# Changing a nanobody's interface with an HNH homing endonuclease

The target is an HNH homing endonuclease, a DNA-cutting enzyme.

Target sequence: MKIADWSDIFYYCDGAIYWKIRTSNRVKIGSEVKTVGGNGYKIVGIYGVKHLVHRIIWEMHNGKIPDGMQIDHIDHNKTNNKIDNLRLVTPKENNHNMKFRVTNKSGVTGVSWDKQHKKWASNIKVDGVKIHLGLFSDLNMAAEARRKAEVKYNFHENHGK

Starting nanobody: QVKLEESGGGSVQAGGSLRLSCAASGHTFNLYIAGWFRQVPGKEREGVARIATFNSRTWYADSVRDRFTISQDNAKNTVYLQMNSLKLEDTAIYYCTLGNRGGLFKVEHYDVWGQGTQVTVSS

The two are predicted to dock like this:
Amino acid sequence: MKIADWSDIFYYCDGAIYWKIRTSNRVKIGSEVKTVGGNGYKIVGIYGVKHLVHRIIWEMHNGKIPDGMQIDHIDHNKTNNKIDNLRLVTPKENNHNMKFRVTNKSGVTGVSWDKQHKKWASNIKVDGVKIHLGLFSDLNMAAEARRKAEVKYNFHENHGK
Amino acid sequence: QVKLEESGGGSVQAGGSLRLSCAASGHTFNLYIAGWFRQVPGKEREGVARIATFNSRTWYADSVRDRFTISQDNAKNTVYLQMNSLKLEDTAIYYCTLGNRGGLFKVEHYDVWGQGTQVTVSS
């Protein structure tokens, strides 16, 4: 069966989807989809195929997700599927975001949180050499130090090829 | 550092038409949702139109449905708002926006904003 529109199967309310039709004997019309898979995402089975609930919710509001793209949880809570908590990302950005969550919380290239000193570390890589620009209590100061270094060293994204 | 520059604003008589343009410069990486908001002095910004640039699906505020059309030209990194059958209540500053979040017309879901362009509709 081809599913033309998720709204034919579910209705959406406040981060949850509810069955509008009976797709199997186990489905009760009006019930909430609550199942959480082993990776912590909410899932739903439809005619023997698993689907991610947050992708369904996104498509109900925004249309088809382009091939190869992902839907990310802004608050990092995998079961908070409110539409306002969802954003569209590429696999490159999604991999970067997972790395960011662990190693770089700043969102600014060359600026990362130093847990030992509880400060923002600013760095730049010039000709394969990492230059430490300082530790800063204010994220904006660390970012400014990075921007000044980019000018000083005539830095470009493809410089180190 | 994406920058948005609106153009095409101005004065028009009621019943007339204007076409707003929003040119994006810099990298629009991961900014797949474009929108137009407007603000009347003393009021909050309100959503007008939205387009998902990856599938061209559009959304409109009820007050502008069937009169306004949002569109895009990805080759020019430009989003348009065609405004037809303009009314006095359409007078506002119009802002172009970009984001990647799922909510329709929440101001906080748009990361990049233009400086705005004035649209004035007179009788």

The target's site includes helical residues (Trp58 to Asn62, Ile83, Asp84), a strand (Leu86 to Val89) and neighboring loops. Numbering runs sequentially along each chain, without an antibody scheme, and CDR1 to CDR3 are the nanobody's binding loops. All structures and binding effects here are computed, and none has been tested experimentally.

## R50S

Arg50 in CDR2 hydrogen-bonds to target Asn62. Does R50S bring about stronger binding than that of the starting design?

Prediction: No, binding weakens greatly. The variant has no reliable placement on the target. Serine is probably too short to reach Asn62, and the starting design remains the current lead.

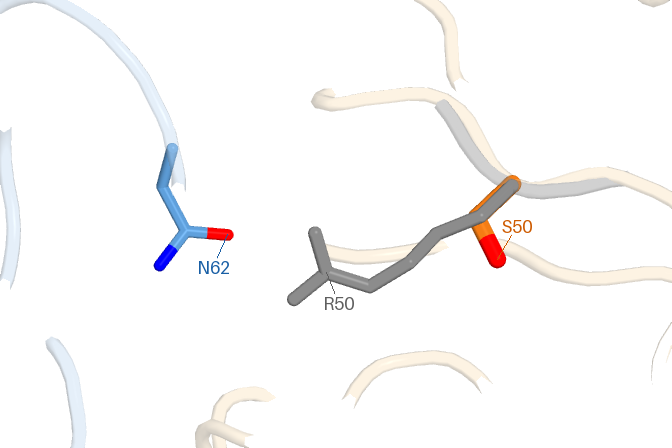
R50S is overlaid on the earlier pose beside target Asn62, with the old side chain gray, the new one orange and the target blue. In every panel, a dashed line is a polar contact in that particular model; the text goes by what most predictions agree on, which may be fewer bonds.

## F29E, N55V, R57H and L104N

Binder Asn55 hydrogen-bonds to the backbone of target Asn62 and Lys64, and Arg57 rests against target Gly63. Leu104 grazes target His61, while Phe29 has no consistent partner. In which direction do these changes push binding?

Prediction: Steeply downward. No dependable pose emerges. Valine cannot make asparagine's side-chain hydrogen bonds, though any of the changes could contribute.

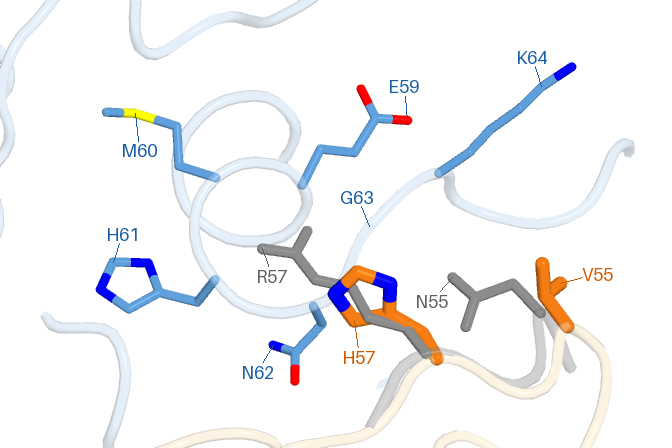
R57H and N55V are overlaid on the earlier pose near target Glu59 to Lys64.

## F54Y, G103N and K106R

Binder Phe54 nestles against target Trp58, Pro66 and Leu88. Gly103 skims target Ile83 and Asp84, and Lys106 lies against that aspartate, forming a salt bridge. Does this variant bind more tightly than the current lead does?

Prediction: No, far less tightly. Its placement is uncertain. Each replacement adds bulk, so crowding is a possible cause.

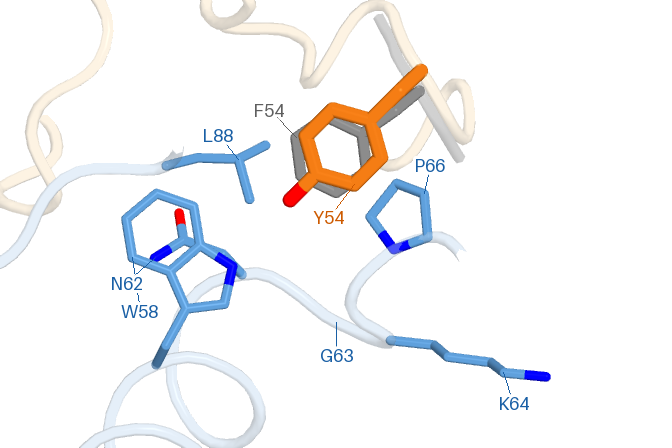
F54Y is overlaid on the earlier pose near target Trp58, Pro66 and Leu88.

## R57H

Here only binder Arg57, which lies against target Gly63, changes. Does R57H compromise binding relative to the current lead?

Prediction: Yes, severely. No convincing complex forms, perhaps because histidine lacks arginine's reach and steady charge, though the modest contact hardly explains so large a loss. This change alone could account for the earlier result with R57H.

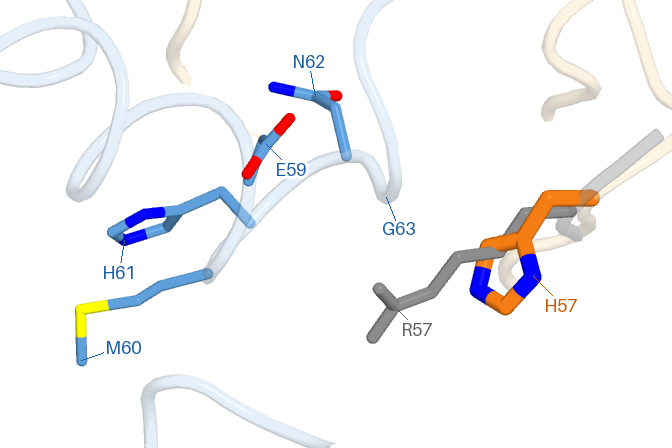
R57H is overlaid on the earlier pose near target Glu59 to Gly63.

## Y32F

Tyr32 in CDR1 sits against target Met69 and Leu88. Does Y32F bring about stronger binding than that of the current lead?

Prediction: Yes, stronger binding results. Phe32 keeps those partners and adds target Thr90 as the nanobody shifts. Binder Phe29 also meets Thr90, and Asn30 touches target Val89 and hydrogen-bonds to Thr90's backbone, while Asn55 loses its bond to target Lys64. A ring without a hydroxyl probably suits this largely nonpolar patch better. The variant becomes the current lead.

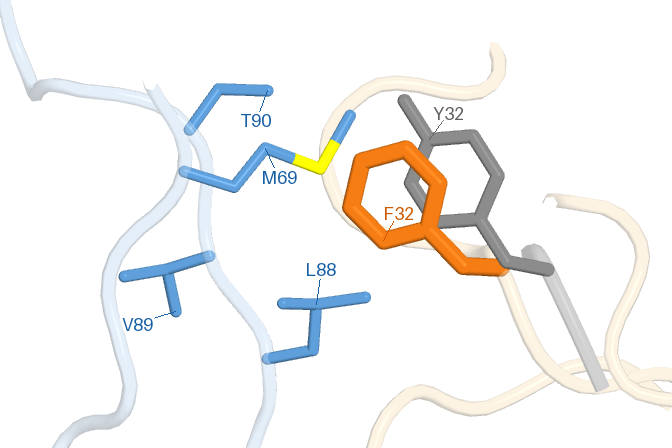
Y32F is shown with target Met69, Leu88, Val89 and Thr90.

## F29S, S56D, V107P and H109N

Binder Phe29 now touches target Thr90, and His109 leans on target Asp84. Ser56 and Val107 make no lasting contact. In which direction do these changes push binding?

Prediction: Upward. Asn109 hydrogen-bonds to target Asp84, while Ser29, Asp56 and Pro107 have no regular partners. Binder Asn30 releases target Val89 and the Thr90 backbone. The new bond may help, as may a stiffer CDR3 from proline, but neither effect is isolated. All four changes carry forward.

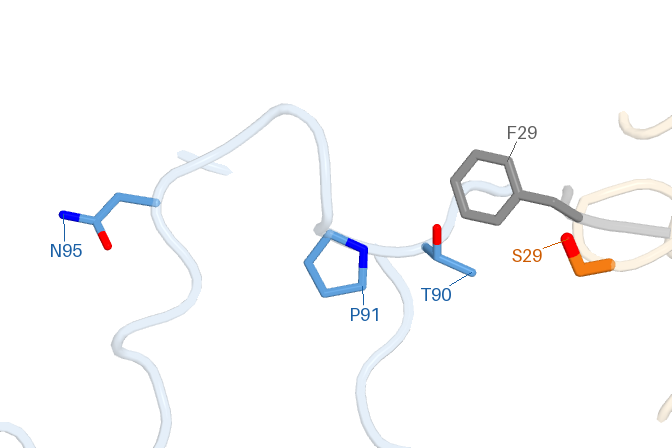
F29S is shown with target Thr90, Pro91 and Asn95.

## R101M, G102Y and G103R

In CDR3, Arg101 presses on target Ile74, and Gly103 brushes target Ile83 and Asp84. Gly102's backbone hydrogen-bonds to target Asn62 and to the backbone of target Leu86. Does this variant bind more tightly than the current lead does?

Prediction: No, much less tightly. It finds no clear position. Large side chains replacing the glycines may keep the loop's backbone from approaching the target.

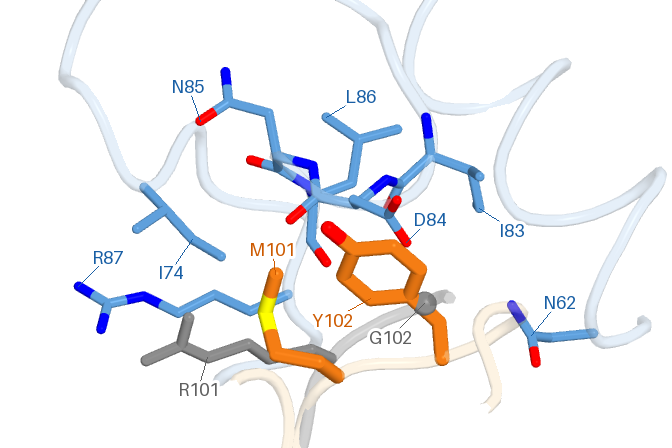
G102Y and R101M are overlaid on the earlier pose near target Asn62, Ile74 and Leu86.

## R101P

Binder Arg101, the partner of target Ile74, becomes proline. Does R101P compromise binding relative to the current lead?

Prediction: Yes, greatly. Pro101 only grazes target Leu86. The nanobody moves, bringing its Trp59 against target His61 with a hydrogen bond to that residue's backbone. However, binder Asn30 loses a hydrogen bond to target Thr90, and Asn100 leaves target Arg87. Proline probably distorts the loop as well as giving up the Ile74 contact.

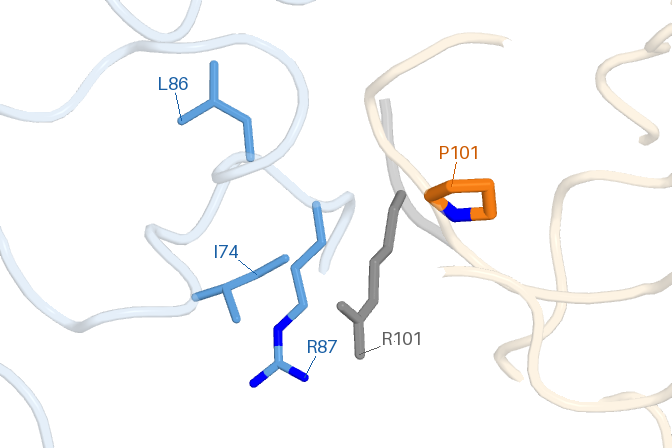
R101P is shown with target Ile74, Leu86 and Arg87.

## W59L, G102L and K106E

Binder Trp59 rests on target Asn62, Gly102 bonds to target Asn62 and Leu86, and Lys106 pairs with target Asp84. Do these changes bring about stronger binding than that of the current lead?

Prediction: No, binding weakens sharply. No trustworthy pose results. Glutamate would likely repel Asp84, and the leucines may crowd position 102 and underfill position 59, but these effects cannot be separated.

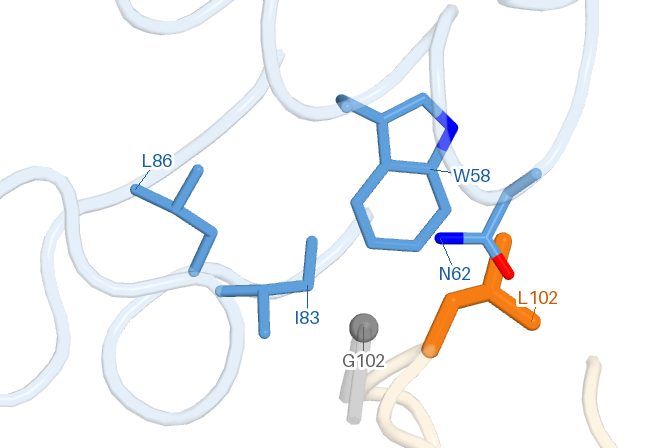
G102L is overlaid on the earlier pose near target Trp58, Asn62, Ile83 and Leu86.

## F32Y

Binder Phe32, lying against target Met69 and Leu88, regains its hydroxyl. In which direction does F32Y push binding?

Prediction: Downward. Tyr32 keeps both partners, but the nanobody shifts and its Asn30 loses the hydrogen bond to target Thr90. This supports the inference that the patch prefers a plain ring, and Phe32 stays.

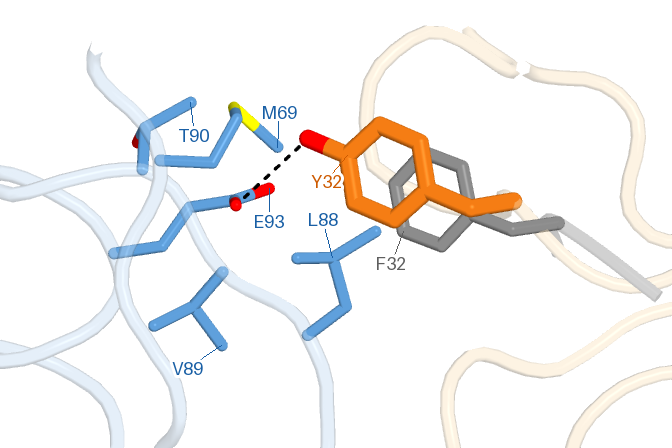
F32Y is shown with target Met69, Leu88, Thr90 and Glu93.

## N30Y, N100D, R101F and G102Y

Binder Asn30 bonds to target Thr90. Asn100 touches target Arg87 and uses both backbone and side chain to hydrogen-bond to target Leu88's backbone. Arg101 meets target Ile74, and Gly102 bonds to target Asn62 and Leu86. Does this variant bind more tightly than the current lead does?

Prediction: No, far less tightly. The complex is poorly defined. Together the changes plausibly disrupt CDR3's pairing with the target strand.

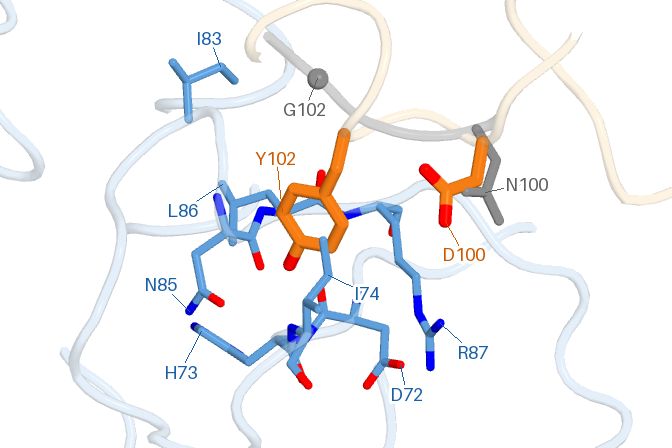
N100D and G102Y are overlaid on the earlier pose near target Ile74, Leu86 and Arg87.

## N30S, F54Y, G103N and N109Y

Binder Asn30 and Asn109 hydrogen-bond to target Thr90 and Asp84, respectively. Phe54 contacts target Trp58, Pro66 and Leu88, and Gly103 skims target Ile83 and Asp84. Do these changes compromise binding relative to the current lead?

Prediction: Yes, severely. Tyr54 hydrogen-bonds to target Trp58 and the Asn62 backbone while still touching Pro66 and Leu88. Asn103 bonds to target Asp84, Tyr109 lies against it, and Ser30 merely brushes target Glu93. In the shifted pose, binder Gly102 loses its bond to Asn62, and Lys106 its snug fit against Asp84. The new bonds apparently fail to compensate for the disturbed fit.

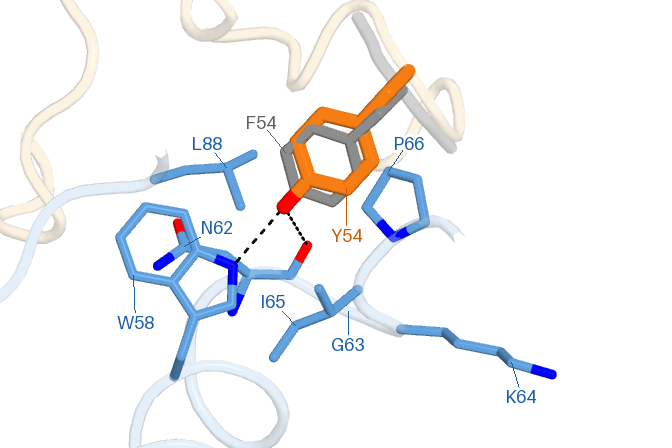
F54Y is shown near target Trp58, Asn62, Pro66 and Leu88, with the old binder overlaid on the new pose.

## S29A, F54K and G102L

Binder Ser29 has no regular partner, Phe54 occupies the target's Trp58, Pro66 and Leu88 patch, and Gly102 bonds to target Asn62 and Leu86. Do these changes bring about stronger binding than that of the current lead?

Prediction: No, binding weakens greatly. No reliable arrangement appears. A charge on a nonpolar patch and bulk at position 102 are both plausible causes.

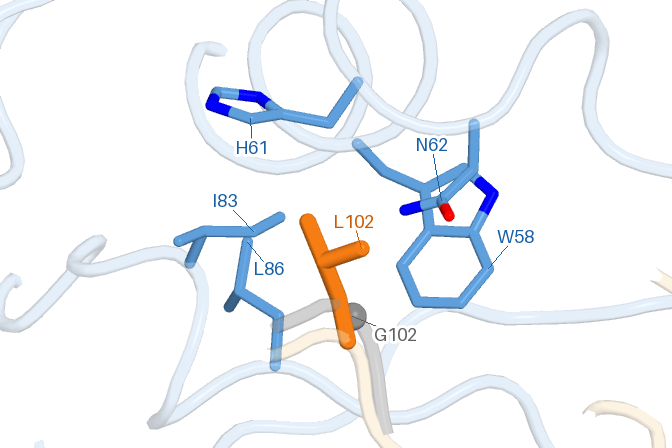
G102L is overlaid on the earlier pose near target Trp58, His61, Asn62 and Leu86.

## L31I, L104I and N109L

Binder Leu31 and Leu104 have no lasting target contact, while Asn109 hydrogen-bonds to target Asp84. In which direction do these changes push binding?

Prediction: Upward. The pose adjusts, with Leu109 against target Asp84, Ile104 grazing it and Ile31 still unengaged. The hydrogen bond from position 109 therefore seems dispensable. Better shape matching may help, though the contacts do not clearly explain the gain. This variant becomes the current lead.

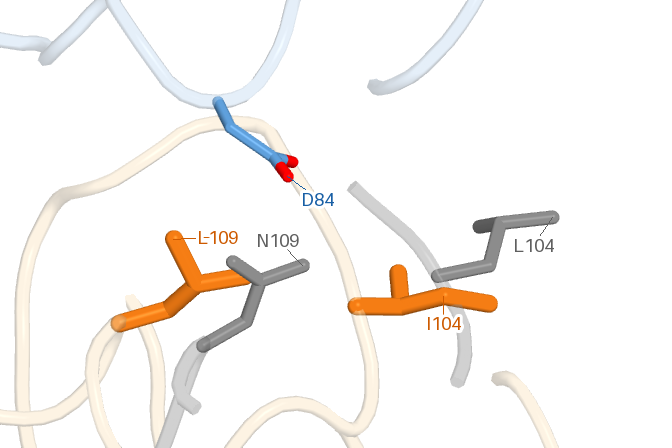
N109L and L104I are shown with target Asp84.

## N55Y, N100F and R101V

Binder Asn55 bonds to target Asn62's backbone, Asn100 touches target Arg87 and bonds to target Leu88, and Arg101 meets target Ile74. Does this variant bind more tightly than the current lead does?

Prediction: No, much less tightly. Its position is unresolved. The aromatic rings probably cannot reproduce the asparagines' hydrogen bonds, and valine may fall short of Ile74.

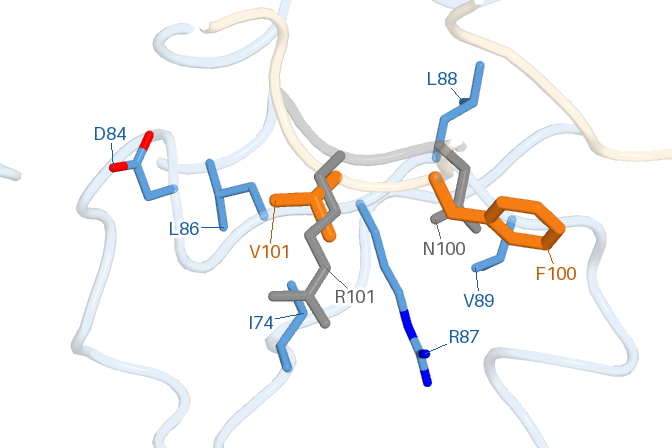
N100F and R101V are overlaid on the earlier pose near target Ile74, Arg87 and Leu88.

## What this target wants from a binder

The best design carries F29S, L31I, Y32F, S56D, L104I, V107P and H109L. It is predicted to bind far better than the start, with a confidently modeled interface.

Final sequence: QVKLEESGGGSVQAGGSLRLSCAASGHTSNIFIAGWFRQVPGKEREGVARIATFNDRTWYADSVRDRFTISQDNAKNTVYLQMNSLKLEDTAIYYCTLGNRGGIFKPELYDVWGQGTQVTVSS

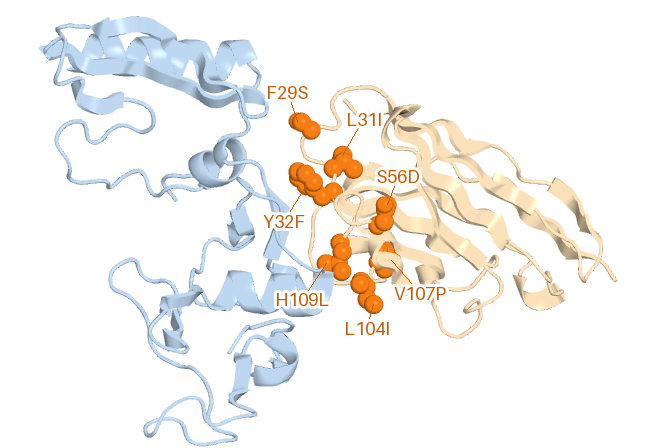
The final complex shows the target in pale blue, the binder in pale orange and side chains that differ from the start as orange spheres.

The predictions favor a CDR3 that pairs backbone to backbone with target Leu86 and Leu88. Asn100 adds a compact hydrogen-bonding side chain, Arg101 reaches target Ile74, and Gly102 probably allows close approach. They also favor plain aromatic rings on the nonpolar surface around target Leu88, most clearly at binder position 32, since Phe54 changes only alongside other residues.

Around target Asn62, the favored designs keep polar Arg50 and Asn55 and aromatic Trp59, with Arg57 nearby. At target Asp84, they keep positively charged Lys106, while position 109 accepts polar or nonpolar side chains.

The predictions argue against R50S, R57H, R101P and tyrosine at 32. They also disfavor enlarging Gly102 or Gly103, replacing Asn55 or Asn100, and reversing the charge at 106, although that evidence comes only from combined changes.